Designing a minibinder against thrombopoietin

The target is thrombopoietin from Euteleosteomorpha: MHAGAGYGFKQLLLLFLISSELPNIQTRSTDFVCNARVRRNMNNLKDLEVAMVGCSGSDQLPSTLQLPCVGILKASWDQKSLQQKHAEVKWGLQVLLDSVGRVRELAKLSCQSSLLERLKHRVKNNLHIVTDLDTMGEEEAAVSDPNPDCLGQRSNSLTQVLHVYDRLLRGKLEWLFLDLQNSCL

The starting minibinder has 64 residues: SLRRQRFFVIYMINQIQEVIYGIEDLRASGRVGGREQRILRRLLRRIERLLRRFERRLERLWAQ

This is the structural model for those sequences.
Amino acid sequence: MHAGAGYGFKQLLLLFLISSELPNIQTRSTDFVCNARVRRNMNNLKDLEVAMVGCSGSDQLPSTLQLPCVGILKASWDQKSLQQKHAEVKWGLQVLLDSVGRVRELAKLSCQSSLLERLKHRVKNNLHIVTDLDTMGEEEAAVSDPNPDCLGQRSNSLTQVLHVYDRLLRGKLEWLFLDLQNSCL
Amino acid sequence: SLRRQRFFVIYMINQIQEVIYGIEDLRASGRVGGREQRILRRLLRRIERLLRRFERRLERLWAQ
Repeated sequence: MHAGAGYGFKQLLLLFLISSELPNIQTRSTDFVCNARVRRNMNNLKDLEVAMVGCSGSDQLPSTLQLPCVGILKASWDQKSLQQKHAEVKWGLQVLLDSVGRVRELAKLSCQSSLLERLKHRVKNNLHIVTDLDTMGEEEAAVSDPNPDCLGQRSNSLTQVLHVYDRLLRGKLEWLFLDLQNSCL
Repeated sequence: SLRRQRFFVIYMINQIQEVIYGIEDLRASGRVGGREQRILRRLLRRIERLLRRFERRLERLWAQ
């Protein structure tokens, strides 16, 4: 039992030992603000897109979902305050998390449910990172849509959901990190 | 700092989730025999326990 596959147990033990020493090594590898490679690796959606091709019928969702607004020009974005940018990114991720989670509960096709769960986990992980960004000093978080003039689309297409999420990642989210990255090194 | 610790834990959660999905994909591929299926299932249960430990650590870090 403890000596199951050998390699598997030793690998798990090593991961556990590394996690107990997290404070000593954390600064070198996971600075999402200053390390664009880490962000790109975490936010690459290719594996989900490939898995979607292998799931016949997965594109048609059981219900429509609300997508965040992602259609903004960089020049217009650059006119916004850092606090406004942070609020819009956080809101977009929250909209996706809630919508994907609700639709996942309705999914009847098992591979579709699995794809939505994978997507939900990725959105949740990014929301945690954005929530923890140090852009909210004395400012208070908004409880409503911080940019109500931009309406996101509603969609029942998983392809469209992935497309909009990719645009959020490569647009507003990445642009926010680039603004914050100016204070690196 | 507490933020850097939370970032590392979030990253580890993401990486562990990706390992879980990779194992599930391998098990579903049709290229794994019965003995390998049992080994992978056991490994998956251990990795899922590790994921839950990181998830609980993140919750505690957020409570601070």

Every structure and outcome here is a computed prediction, and none has been tested in the laboratory.

Does R4->Q, in the binder's first helix, impair predicted binding to the target? No, it improves it, and this variant becomes the current lead. Neither the arginine nor the glutamine keeps a steady contact with the target. The mutation removes a positive charge and the binder settles into a different pose, but the contacts at this position do not explain the gain.

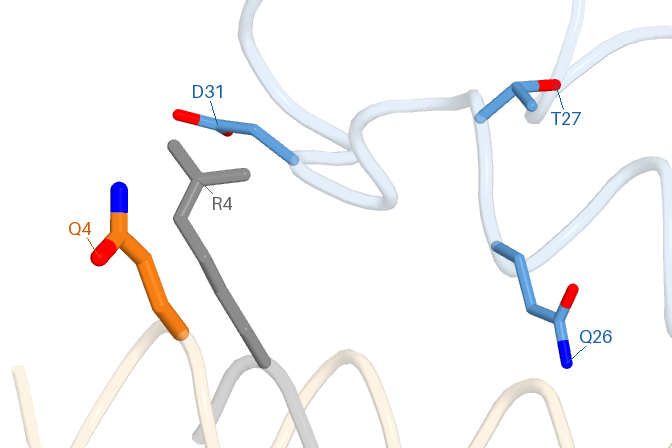
R4->Q near target Q26, T27 and D31, with the old side chain in gray, the new one in orange and target residues in blue. Dashes in these pictures mark polar contacts in a single prediction; the text follows the consensus of the predictions, so the two can differ.

Could M12->I cost the binder some of its grip? Yes, the modelled grip loosens greatly, and M12 stays. In the current lead this first-helix methionine rests against target L22 and I25, whereas the isoleucine variant cannot be placed reliably on the target. Both side chains are hydrophobic, so shape may be what matters: methionine is long and flexible, while isoleucine branches close to the backbone.

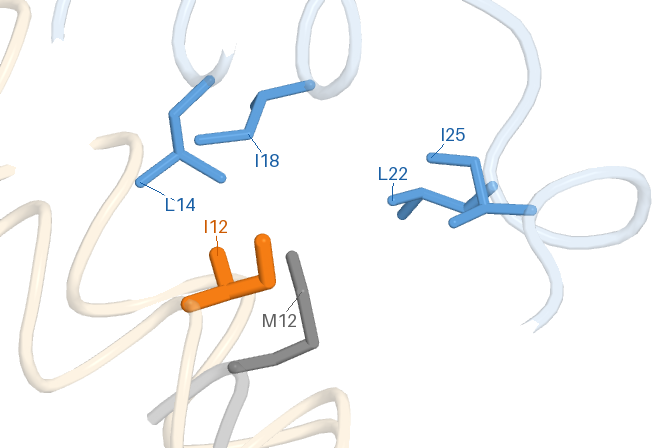
M12->I beside target L14, I18, L22 and I25.

Where does F7->K + Q17->Y + D25->W belong: stronger binder, weaker binder, or no change? Much weaker, by prediction, so it is set aside. Along the lead's first helix, F7 lies against target F32, I129 and D132, Q17 touches target H121 and hydrogen-bonds to N125, and D25 forms a salt bridge with target R118. The variant has no dependable pose. A charge in a hydrophobic patch, a disrupted hydrogen bond or the lost salt bridge could each be responsible.

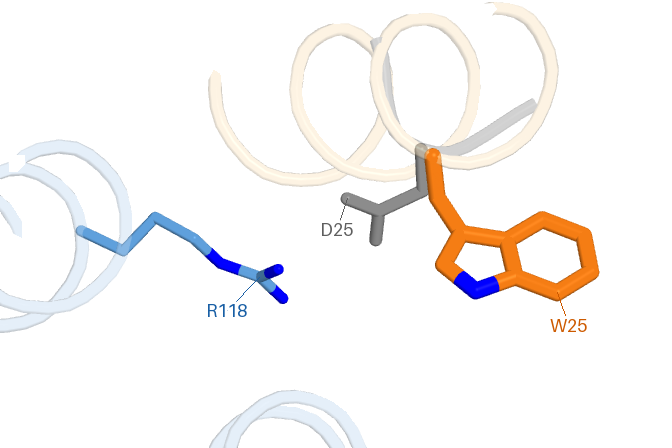
D25->W near target R118, with the variant overlaid on the earlier design's pose.

Is F7->L alone expected to enhance or reduce affinity? It is expected to reduce it sharply, and the lead keeps F7. With leucine replacing the ring that meets target F32, I129 and D132, no convincing complex emerges. Leucine is hydrophobic too, but smaller and not aromatic, which suggests that being greasy is not enough to fit this patch.

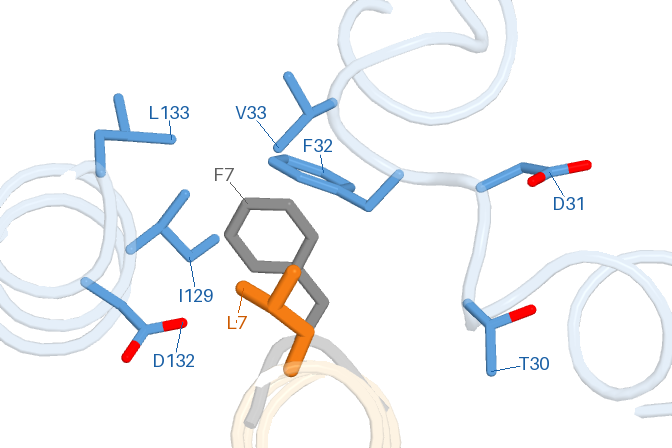
F7->L among target residues including F32, I129 and D132.

How would binding shift if the binder took on Q17->L + I23->F + L43->D? It is predicted to weaken greatly, leaving the lead unchanged. Binder Q17 meets target H121 and N125, binder I23 has no steady partner, and L43, on the second helix, leans on target L14. The variant's placement is uncertain. Leucine cannot make glutamine's hydrogen bond, and aspartate is a poor neighbour for a leucine, but this round cannot apportion the blame.

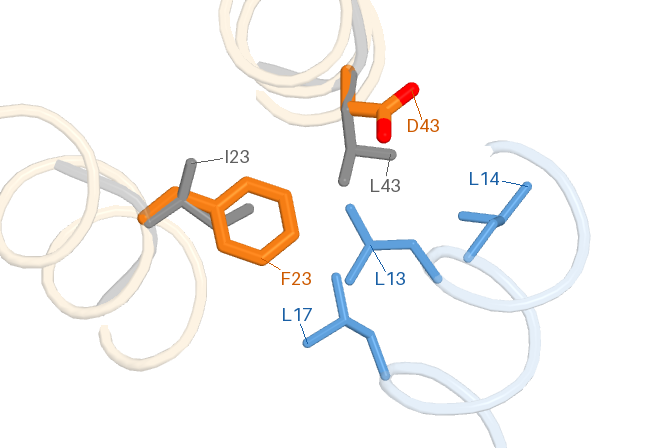
L43->D and I23->F near target L13, L14 and L17, overlaid on the earlier design's pose.

Does E36->F impair binding? No, predicted binding is left about intact, though without a gain the mutation is not kept. This second-helix position has no lasting contact with the target as either glutamate or phenylalanine. The pose moves, but the added ring apparently finds nothing to settle against.

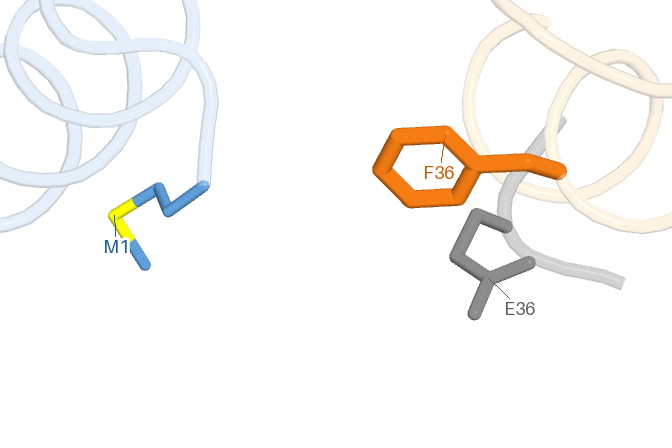
E36->F shown with target M1.

Could Y11->E loosen the binder's hold? Yes, the computed hold is far looser, and Y11 is retained. This first-helix tyrosine nestles against target I25, T30, F32 and V38, and with glutamate there the binder finds no clear place to sit. That largely hydrophobic surface probably suits a broad ring much better than a charged group that prefers water.

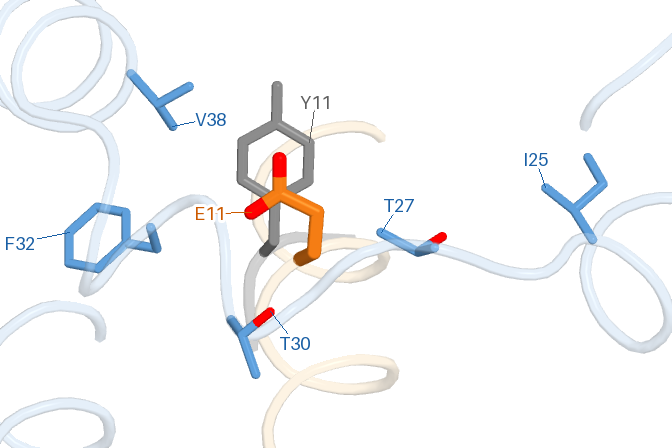
Y11->E beside target I25, T30, F32 and V38.

Does E18->Q sort as a stronger binder, a weaker binder, or no change? A much stronger binder in the prediction, and it joins R4->Q in the current lead. Binder E18, in the first helix, forms a salt bridge with target R122 but also sits near the negative charge of target D47. Glutamine holds on to R122 through a hydrogen bond while carrying no charge. Relief from the repulsion seems to outweigh the loss of the salt bridge.

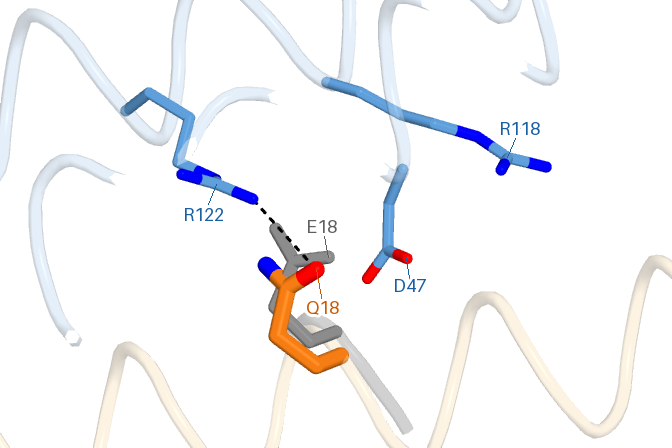
E18->Q with target D47, R118 and R122.

Is R3->N + I13->K + Y21->S expected to be affinity-enhancing or affinity-reducing? Expected to be strongly reducing, so the lead stands. In its first helix, R3 rests on target D132, I13 only grazes target N125, and Y21 lies along target R118 while hydrogen-bonding to H121. No trustworthy pose is found for the variant. Serine is probably too short to do the tyrosine's work, although the other mutations may contribute.

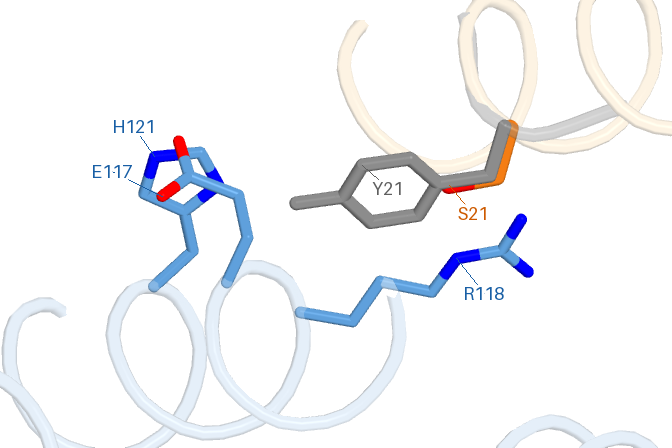
Y21->S near target E117, R118 and H121, overlaid on the earlier design's pose.

What would R3->M + R35->F + L43->T do to predicted binding? It would likely weaken it, and none of the three is carried forward. Binder M3 touches target D132 as the arginine did, though without a complementary charge. On the second helix, position 35 stays out of steady contact, while T43 meets target Q11 where the current lead's L43 has no regular partner. The pose also changes, and these contacts single out no cause.

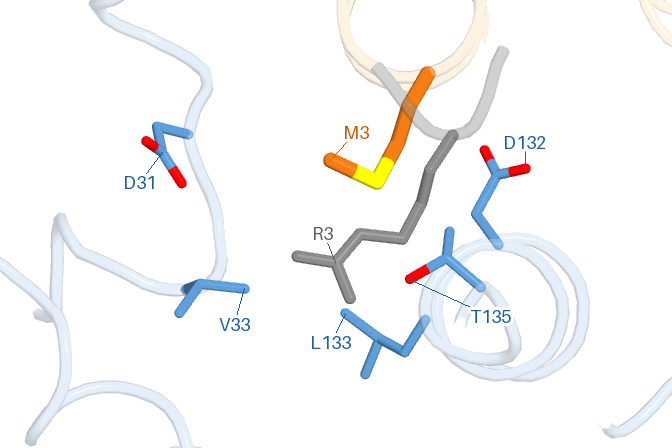
R3->M near target D31, V33, D132 and L133.

Does F7->L + Q18->E + E24->R impair binding? Yes, modelled binding is impaired, and the variant is dropped. Binder L7 still reaches target F32 and I129 but loses D132. Binder E18 forms salt bridges with target R118 and R122, yet again lies near D47. Binder R24 pairs with target E117, where E24 only brushed R118. The pose shifts, and binder Y11 loses its hydrogen bond to target N41. L7 and E18 each fared worse in earlier single comparisons, and the added salt bridges evidently do not make up the difference.

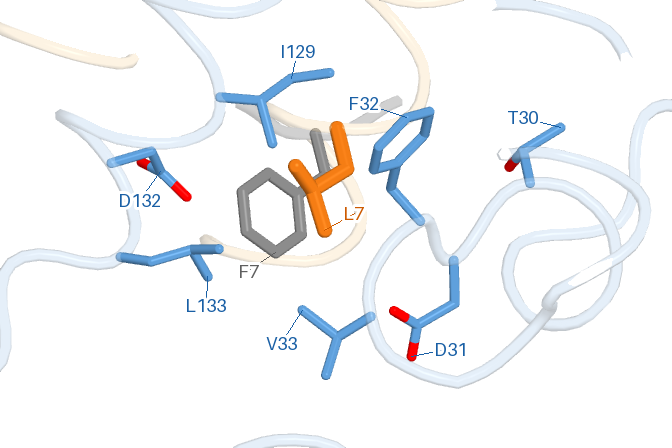
F7->L with target residues including F32, I129 and D132.

Could R3->L + Q17->S + R35->L cost the binder some grip? Yes, the predicted grip slackens severely, and the lead is unchanged. Binder R3 normally touches target D132, binder Q17 meets target H121 and hydrogen-bonds to N125, and binder R35 has no steady partner. The variant cannot be positioned with confidence. Serine may fall short of N125 despite being polar, but its effect is not isolated here.

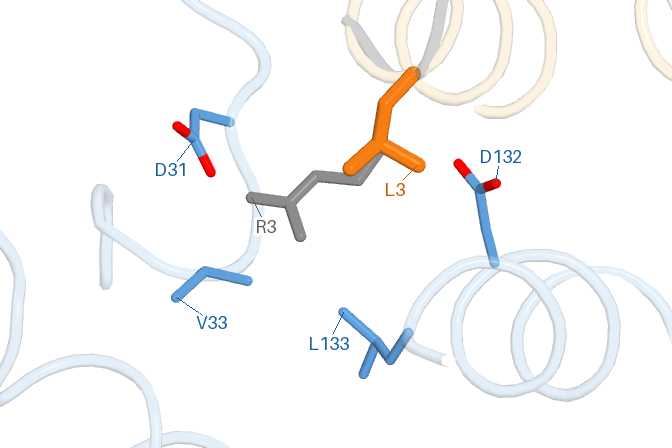
R3->L near target D31, V33, D132 and L133, overlaid on the earlier design's pose.

Which bin fits F7->Q + F8->N + I10->V: stronger, weaker, or no change? Essentially no change is predicted, so the lead stays. Binder Q7 keeps contact with target F32 and I129, loses D132, and hydrogen-bonds to the F32 backbone. Binder N8 gives up the ring's packing against target I25, keeps a backbone hydrogen bond to T30, and adds bonds to T30 and the R28 backbone. Binder V10 retains target N125 and I129 but not H128. In the altered pose, binder I47 and F54 reach target L15 and Q26, respectively. The new contacts plausibly offset the lost aromatic packing.

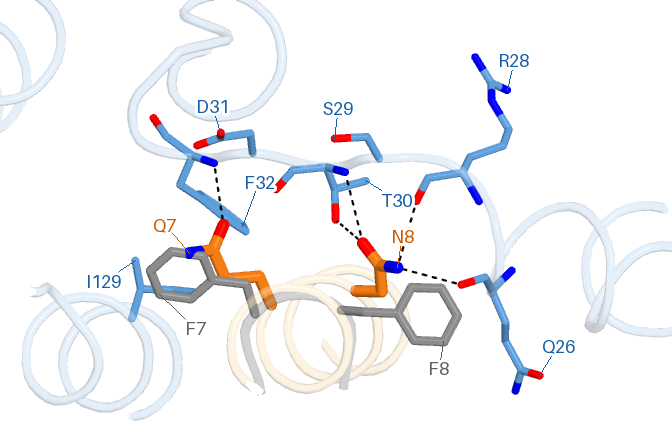
F7->Q and F8->N with target R28, T30, F32 and I129.

Should Y11->R + V19->M + L58->Y be expected to raise or lower affinity? A steep drop is expected, and the mutations are discarded. In the lead, Y11 sits against target T30, F32 and V38 and hydrogen-bonds to N41. Binder V19 makes no steady contact, and L58, on the second helix, touches target H128. The variant yields no reliable complex. As with Y11->E, a charge at position 11 may be the trouble, though here it has company.

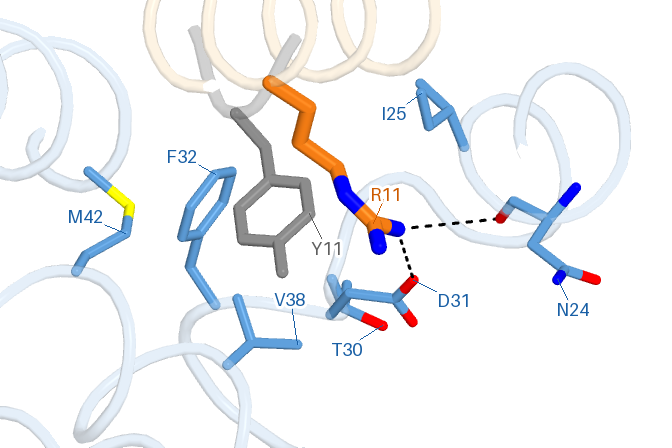
Y11->R among target T30, F32, V38 and M42.

How would binding shift with Q4->F + R6->K + D25->T? It would weaken greatly, according to the prediction, and the lead is kept. Binder Q4 only skims target T30 and D31, while R6 and D25, toward opposite ends of the first helix, form salt bridges with target D132 and R118, respectively. The variant's pose is unresolved. Threonine removes one charge and lysine offers the other with less reach, so both anchors might suffer, but the new ring could also interfere.

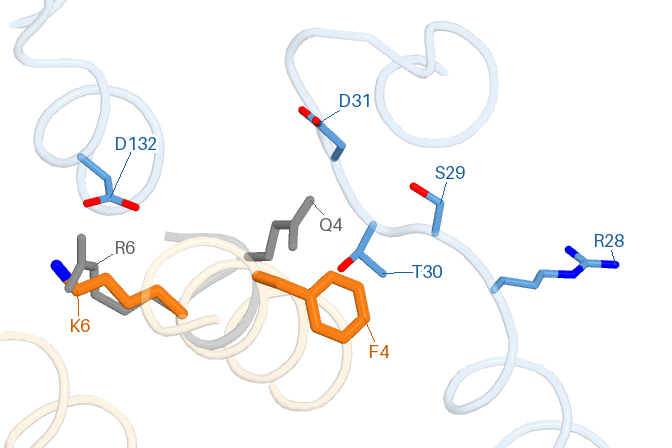
Q4->F and R6->K near target T30, D31 and D132, overlaid on the earlier design's pose.

Does L50->E harm binding? No, computed binding stays about the same, and the lead retains L50. Neither side chain at this second-helix position engages the target steadily. Although the pose shifts, the charge seems tolerable here, perhaps because it can remain in water.

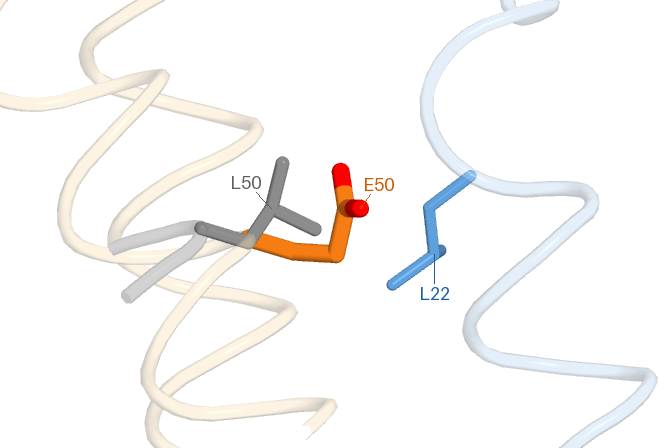
L50->E shown with target L22.

Could F7->W + I10->V + F54->Y cost the binder some of its grip? No, the predicted grip tightens, and all three enter the current lead. Binder W7 keeps target F32, I129 and D132, extends to D31, V33 and L133, and hydrogen-bonds to the I129 backbone. Binder V10 meets target N125, H128 and I129, as isoleucine did. On the second helix, Y54 lightly touches target S20 where F54 had no steady contact, and the shifted pose brings binder L40 onto target F9. Tryptophan's larger ring and its NH donor offer a plausible explanation, but no variant tests it alone.

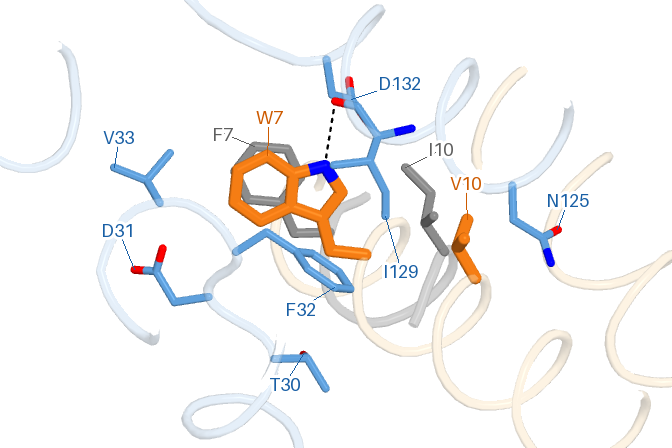
F7->W and I10->V with target D31, F32, V33, N125, I129 and D132.

The best design overall carries R4->Q + F7->W + I10->V + E18->Q + F54->Y. It has a confidently modelled interface and is predicted to bind far better than the start.

Its sequence is: SLRQQRWFVVYMINQIQQVIYGIEDLRASGRVGGREQRILRRLLRRIERLLRRYERRLERLWAQ

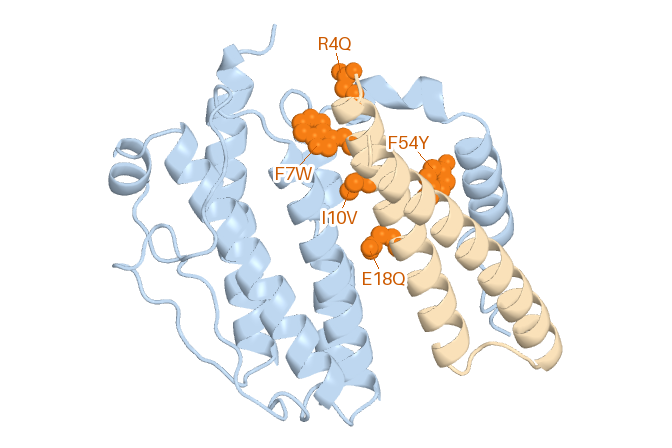
The whole final complex, with the target in pale blue, the binder in pale orange and side chains that differ from the start as orange spheres.

What, then, does this target want from a binder? The predictions favor an interface carried mainly by the first helix. At binder position 7 they favor a large aromatic against target F32 and I129, with tryptophan in the best design, although glutamine holds level when accompanied by N8 and V10. They also favor tyrosine at 11, against target T30, F32, V38 and N41, and flexible methionine at 12. At 18 they prefer a neutral amide, which can bond to target R122 without repelling D47. Glutamine beats arginine at 4 for reasons the contacts leave open.

The best design also keeps binder R6 paired with target D132, D25 paired with target R118, N14 and Q17 bonded to target N125, and Y21 against target R118 and H121. Support for these is less direct, since none is mutated alone. On the second helix, hydrophobic I39, L40, L43 and I47 cover target F9, L13 and F16, while binder L58 and W62 meet target H128, T131 and D132.

The predictions argue against leucine at binder position 7, a charge at 11, isoleucine at 12 and an acid at 18. They also caution against judging a mutation by its salt bridges without checking for like charges nearby.